The target was antibiotic biosynthesis monooxygenase from Mycobacterium.

Target sequence: MPVTVILELKFKPEAVAAGREVMGRALQDTRAFDGNLQTDVLVNEDDEAHWLIYELWDTVEADEAYRRFRAGEGRLTELPALLAAPPVKIRYLSSDI

Starting binder sequence: SAALELLEEFLEEMKEELKENPSEELYEKRKKEFNRIADEIVEIEEEEEEAGLEEYFDEDFEMAIMQAYWAFMNFAKEVLKAREAEKAAQ

Co-folded model of the target and the binder:
Amino acid sequence: MPVTVILELKFKPEAVAAGREVMGRALQDTRAFDGNLQTDVLVNEDDEAHWLIYELWDTVEADEAYRRFRAGEGRLTELPALLAAPPVKIRYLSSDI
Amino acid sequence: SAALELLEEFLEEMKEELKENPSEELYEKRKKEFNRIADEIVEIEEEEEEAGLEEYFDEDFEMAIMQAYWAFMNFAKEVLKAREAEKAAQ
């Protein structure tokens, strides 16, 4: 059963360009990861430093394997320094509505 | 969990040290140590998974590590910036 993950990133205003570079590289791995069905970068039209990363995963197991990668080998050590607030991540189940 | 307590304790110790001695060298040293602690936490999580102990809530070490790292880096920047501003005002 597919799951959706929303990652909210709030960049420091002066770090947006660096954020685009870091996340552009990181999301190549995300989109290539087994079980990733879709990954989109959504930018708040009123605040270019405020992003949502929309991720659709084929299964919970695929999402969890990806998270293990990001906790270890794929850790994004450059990202925290660019953020004005701590990142927020929430996983959602799909509804049949 | 023991791993998350280790992370929190390390974070608090680093913050206290930087308040006492706001230096770029100490910050860089502790940043490297943070990465080593993060690796230990991942290893603990992998061991728990292999033993079949993990369930519904304690799986998100990725986010815990990233949020702690953010907290440390943001704190360090503010402390070092404040120190620099004090020197410039004197």

However plausible, the structures and binding effects described here were computed, not measured.

## Candidate 1: Positions 62 and 66

With E62D and M66L, both in the binder's third helix, predicted affinity was higher. The shorter Asp62 kept the glutamate's salt bridges to target Arg67 and Lys89 and now also packed against Arg67. Met66 had rested on target Leu79 and Pro87, whereas the branched Leu66 lay against Leu76 and Pro80. Closer packing may have helped, although neither mutation was tested alone. This candidate became the current lead.

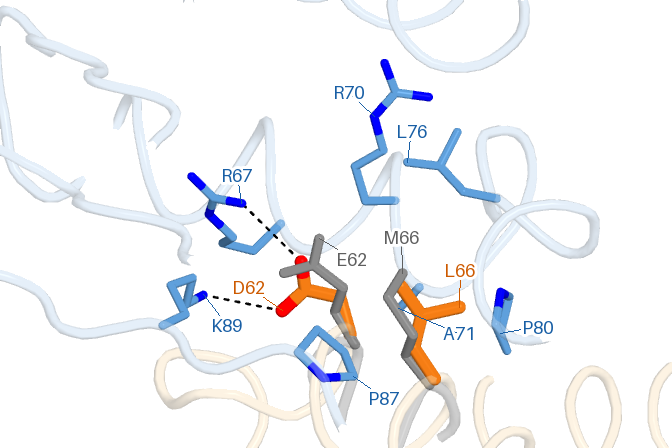
E62D and M66L near target Arg67, Leu76, Pro80 and Lys89, with old side chains gray, new ones orange and target residues blue. The close-ups each come from a single predicted structure, whose polar contacts are dashed; the text follows the consensus of the predictions, so the two can differ.

## Candidate 2: Positions 39 and 57

D39A and F57L made predicted binding much weaker. In the binder's second helix, Asp39 had formed a salt bridge with target Arg75, which the small, neutral alanine hardly reached. The loop residue Phe57 had packed against target Arg68, but leucine found no lasting contact. Either loss could explain the decline, and both mutations were discarded.

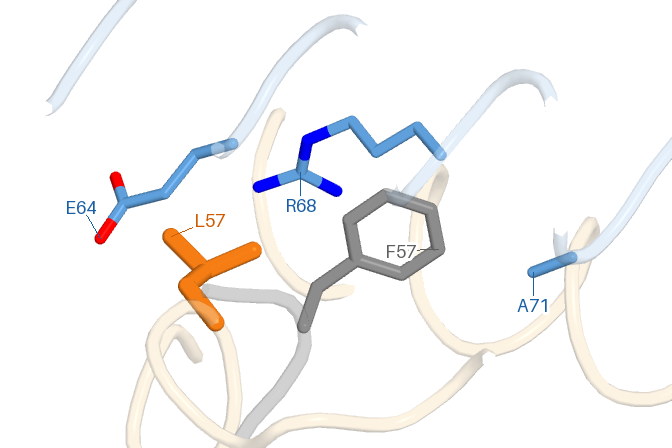
F57L with target Glu64, Arg68 and Ala71.

## Candidate 3: Positions 58 and 66

The pair D58A and L66W ranked far worse than the current lead. Neither residue at loop position 58 engaged the target steadily. Trp66 reached target Leu7, Leu76, Leu79 and Pro87, but gave up the leucine's contact with Pro80, and binder Met63 lost target Leu7. The large indole may have crowded the interface despite its wider reach.

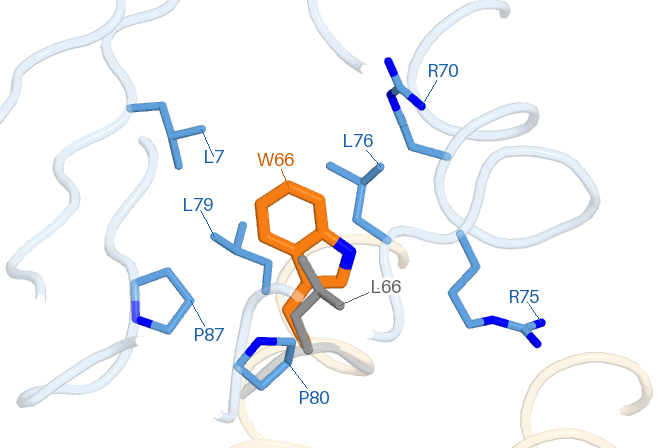
L66W among target Leu7, Leu76, Leu79, Pro80 and Pro87.

## Candidate 4: Positions 35 and 70

Predicted affinity was far lower with N35S and W70Q, and the complex could not be modelled reliably. Binder Asn35 had only grazed target Arg75 and Thr77. Trp70, by contrast, had covered target Pro80 and the loop from Leu83 to Pro86, hydrogen bonding to the Leu83 backbone. Replacing that broad ring with a small amide was the likelier cause, since glutamine offers little to a nonpolar surface.

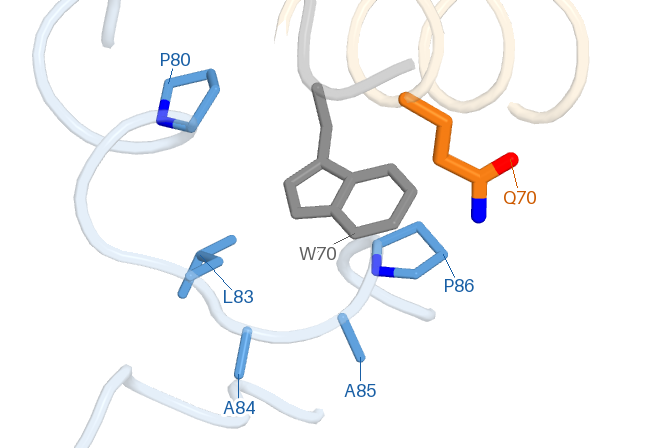
W70Q, overlaid on the earlier design's pose, with target Pro80 and Leu83 through Pro86.

## Candidate 5: Positions 15, 67 and 69

K15R, Q67T and Y69L left the ranking essentially unchanged. Position 15, in the first helix, made no steady target contact. Binder Gln67 had packed on target Pro87 and hydrogen bonded to its backbone, while the shorter threonine touched Pro86 instead. Leu69 kept the tyrosine's contact with target Pro80 but lost Thr77. New interactions from binder Glu59, including a salt bridge to target Arg91, may have offset these losses. The current lead was retained.

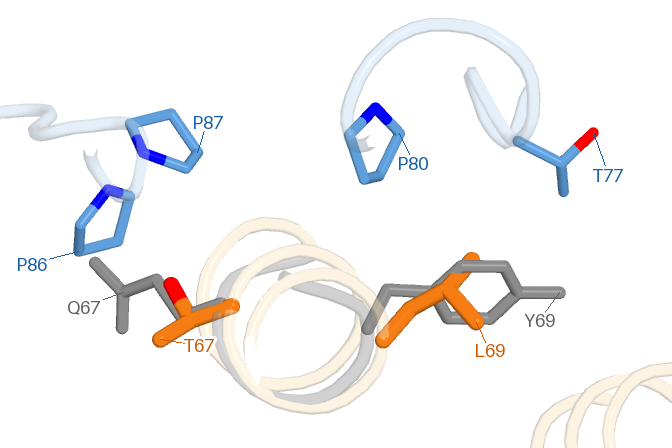
Q67T and Y69L beside target Thr77, Pro80, Pro86 and Pro87.

## Candidate 6: Positions 49, 59 and 60

Together, E49T, E59I and D60E were expected to reduce affinity. Thr49 lost the glutamate's salt bridge to target Arg68, and Glu60 did not maintain the aspartate's bridge to Lys89. In the binder's loop, Glu59 had barely met the target, whereas isoleucine packed against Val5, Arg67 and Lys89 through Arg91. The added nonpolar contact apparently could not compensate for the lost charge pairs.

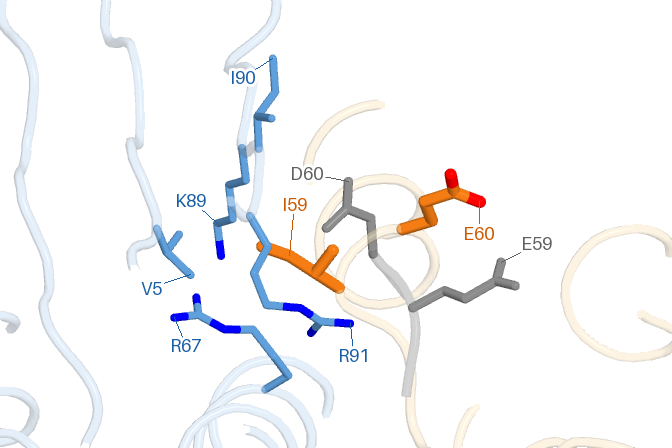
E59I and D60E with target Val5, Arg67, Lys89, Ile90 and Arg91.

## Candidate 7: Positions 35, 62 and 69

Predicted binding was about the same after N35H, D62E and Y69H, so the current lead stayed. His35 packed on target Thr77, which asparagine had only brushed, and His69 preserved the tyrosine's contacts with Thr77 and Pro80. Restoring Glu62 kept the salt bridge to target Lys89 but lost the one to Arg67. Either acid thus seemed workable at position 62, at least alongside these histidines.

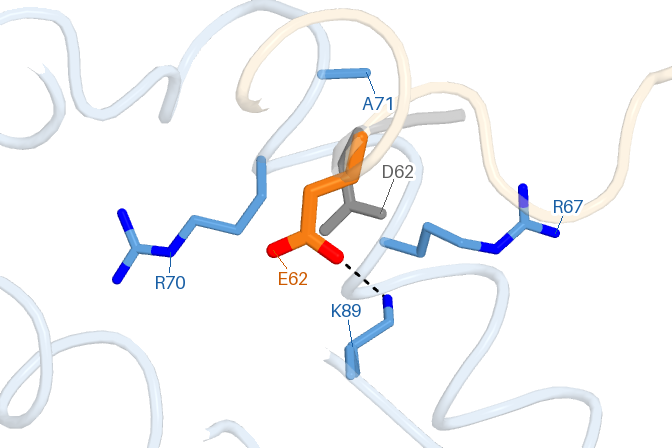
D62E with target Arg67, Arg70, Ala71 and Lys89.

## Candidate 8: Positions 49 and 65

E49R and I65K ranked much worse and yielded no trustworthy binding arrangement. Binder Glu49 had paired with target Arg68, so arginine presumably turned attraction into repulsion. Binder Ile65 had rested on target Ala71, and lysine would bring another positive charge to this small nonpolar spot near Arg75. Both mutations appeared poorly matched to an arginine-rich surface.

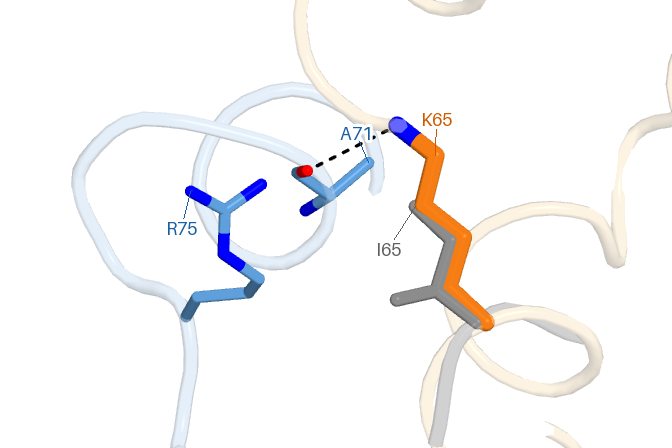
I65K near target Ala71 and Arg75.

## Candidate 9: Positions 66, 70 and 73

Combining L66A, W70Y and M73Q gave much lower predicted affinity. Ala66 was too short to reproduce the leucine's packing on target Leu76 and Pro80. Tyr70 still lay along target Ala84 through Pro86, but lost Pro80 and Leu83, and its hydrogen bond moved to the Ala84 backbone. Gln73 only skimmed target Pro80 and Ala81, where methionine had packed. Each mutation loosened the third helix's hold around Pro80, a plausible shared cause.

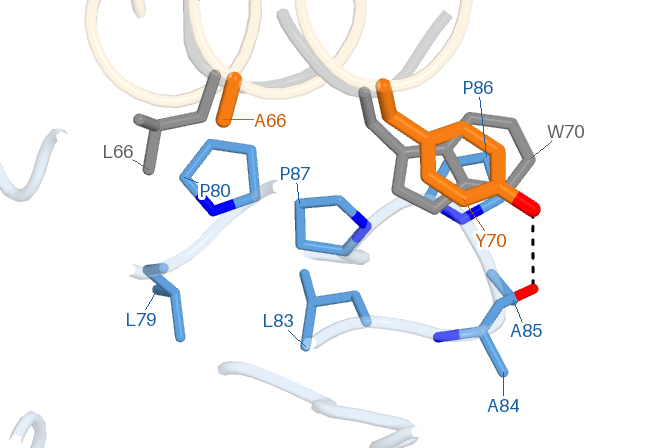
W70Y and L66A with target Leu79, Pro80 and Leu83 through Pro87.

## Candidate 10: Positions 49 and 58

Predicted binding was weaker with E49L and D58Q. Leu49 could pack against target Arg68 but could not replace the glutamate's salt bridge, suggesting that charge mattered more here than contact alone. Binder Gln58, like the aspartate, had no stable target partner, although an indirect effect on the loop could not be excluded.

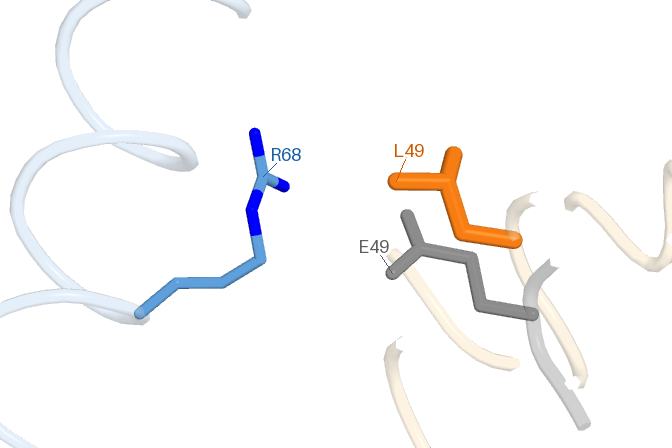
E49L beside target Arg68.

## Candidate 11: Positions 39, 49 and 62

The mutations D39R, E49R and D62N were expected to reduce affinity sharply, and no dependable pose emerged. Binder Asp39 had paired with target Arg75, Glu49 with Arg68, and Asp62 with Arg67 and Lys89. Reversing the first two charges and neutralizing the third probably destroyed the electrostatic match with this face of the target.

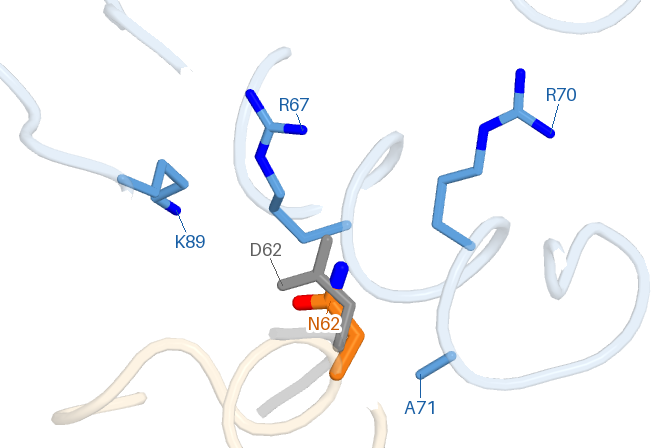
D62N with target Arg67, Arg70, Ala71 and Lys89.

## Candidate 12: Positions 62, 63 and 67

A candidate carrying D62E, M63F and Q67F ranked far worse. Glu62 again bridged to target Lys89 but not Arg67. Phe63 kept the methionine's contacts with target Pro87 and Lys89 while exchanging Leu7 for Val88. Phe67 touched target Pro86 and could not supply the glutamine's hydrogen bond to Pro87. Since D62E had been tolerated earlier, one or both rigid rings were the likelier problem.

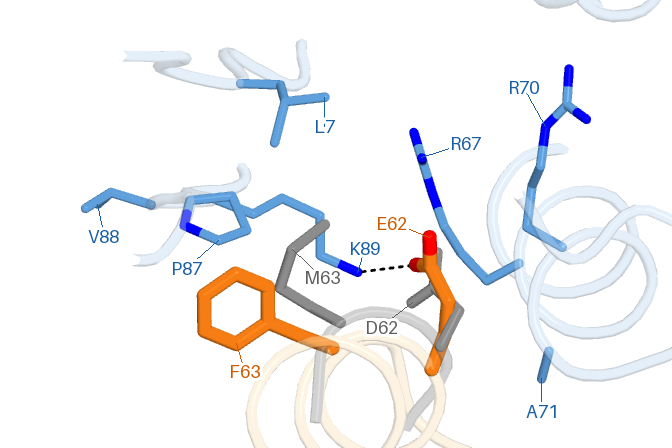
D62E and M63F near target Leu7, Arg67, Pro87, Val88 and Lys89.

## Candidate 13: Positions 56, 59 and 74

Y56K, E59D and N74Q made predicted binding stronger. In the binder's loop, Tyr56 had lacked a steady partner, whereas lysine formed a salt bridge with target Glu64. Asp59, replacing a barely engaged glutamate, packed on target Arg67, bridged to Arg91 and made a backbone hydrogen bond with Lys89. These gains apparently outweighed its proximity to the target's acidic Asp63 and Glu64. Position 74 formed no lasting contact before or after. All three mutations were carried forward in the current lead.

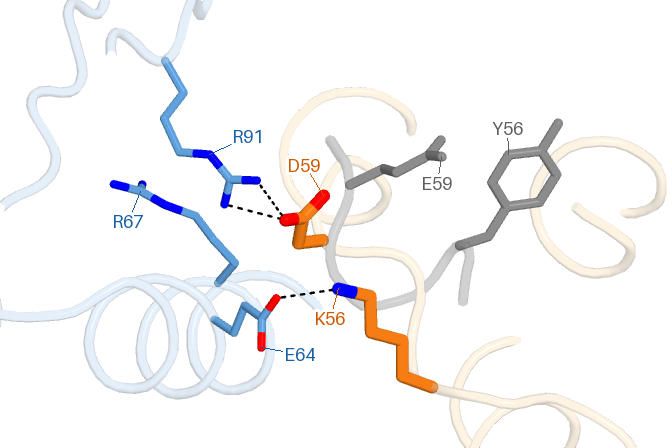
E59D and Y56K with target Glu64, Arg67 and Arg91.

## Candidate 14: Positions 35, 39 and 62

With N35I, D39E and D62N, predicted affinity was far lower and the binder could not be placed with confidence. Binder Asn35 had by now packed on target Thr77 and made a backbone hydrogen bond with Arg75. Glu39 retained the charge that had paired with Arg75 but lengthened the side chain. Asn62 removed the charge serving target Arg67 and Lys89, making it a reasonable but unproven suspect.

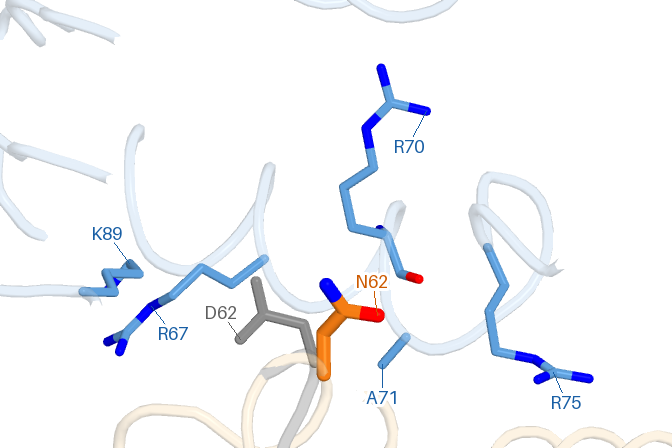
D62N near target Arg67, Arg70, Ala71, Arg75 and Lys89.

## Candidate 15: Positions 67 and 73

Q67T and M73E ranked worse than the current lead. Thr67 lost the glutamine's hydrogen bond and only grazed target Pro86 and Pro87. Glu73 kept the methionine's contact with target Ala81 but lost Pro80. Because Q67T had appeared earlier without a net penalty, placing a charge on this nonpolar patch may have been the greater cost.

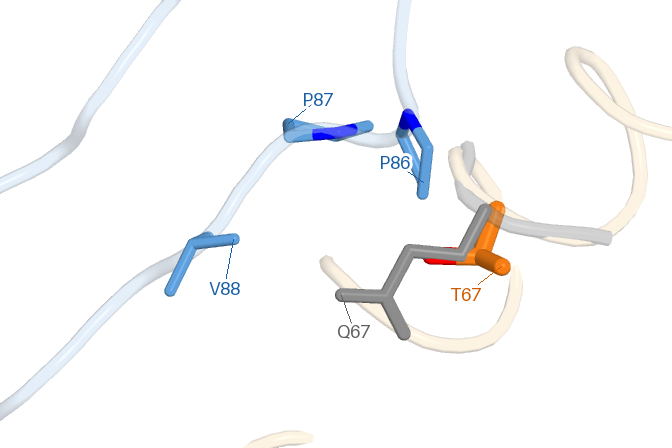
Q67T beside target Pro86, Pro87 and Val88.

## Candidate 16: Positions 56, 57 and 61

Predicted binding was weaker for K56R, F57Y and F61Y. Arg56 did not preserve the lysine's salt bridge to target Glu64, and Tyr57 lost the phenylalanine's packing on Arg68 and Ala71. Position 61 stayed at the margin of target Ala71. Binder Asp59 also lost its hydrogen bond with target Lys89, suggesting that even conservative mutations could unsettle this loop.

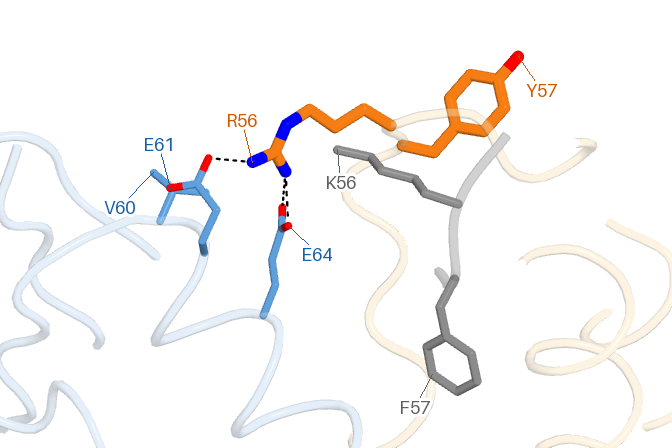
F57Y and K56R with target Val60, Glu61 and Glu64, the old binder overlaid on the new pose.

## Candidate 17: Positions 60, 61 and 77

D60E, F61L and K77E, all in the third helix, were expected to enhance affinity. Like their predecessors, Glu60 barely reached target Lys89 and Leu61 barely reached Ala71. Binder Lys77 had made no steady contact in the current lead, while glutamate just approached target Lys12. Elsewhere, binder Ala38 gained packing on target Arg75, and Ile65 lost its contacts with Ala71 and Arg75. The contacts did not explain the gain, though a more negative binder may have suited the basic surface. This candidate became the current lead.

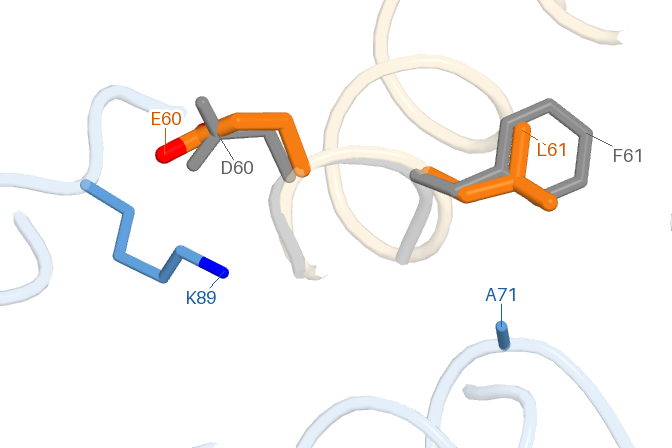
D60E and F61L with target Ala71 and Lys89.

## Candidate 18: Positions 30 and 69

R30W and Y69F produced no clear change in predicted affinity and were not adopted. Neither residue at binder position 30 engaged the target steadily. Phe69 packed on target Pro80 as tyrosine had, suggesting that the hydroxyl group was dispensable.

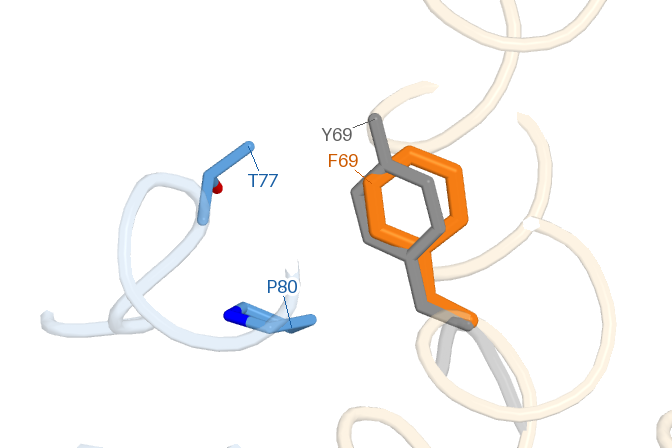
Y69F beside target Thr77 and Pro80.

## The final design and the target's preferences

Candidate 17 was the best overall, ranking far better than the starting binder, with a confidently predicted interface. It carried Y56K, E59D, D60E, F61L, E62D, M66L, N74Q and K77E.

Final binder sequence: SAALELLEEFLEEMKEELKENPSEELYEKRKKEFNRIADEIVEIEEEEEEAGLEEKFDDELDMAILQAYWAFMQFAEEVLKAREAEKAAQ

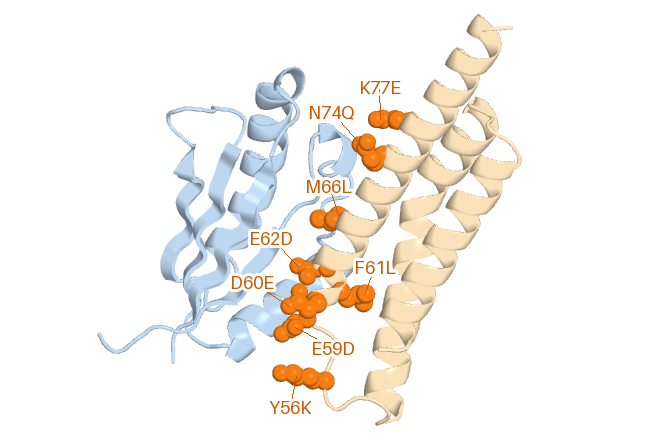
The final complex, with the target pale blue, the binder pale orange and side chains that differ from the start as orange spheres.

The predictions favored acidic binder residues opposite the target's basic ones: Asp39 for Arg75, Glu49 for Arg68, Asp59 for Arg91, and aspartate, or possibly glutamate, at position 62 for Lys89 and nearby Arg67. The useful positive charge was binder Lys56, facing target Glu64, with Phe57 packed beside it on target Arg68 and Ala71.

Along the target's proline-rich stretch, the predictions favored a broad tryptophan at binder position 70, a medium-sized leucine at 66, and flexible methionines at 63 and 73. Binder Gln67 added a hydrogen bond to the target backbone, while position 69 tolerated tyrosine, phenylalanine, histidine or leucine against target Pro80.

Because mutations came in groups, these preferences remained inferences. The predictions argued against neutralizing or reversing the key acids, shrinking binder Trp70, replacing Phe57, putting very large or very small residues at 66, adding aromatic rings at 63 and 67, and introducing lysine at 65 or polar side chains at 73.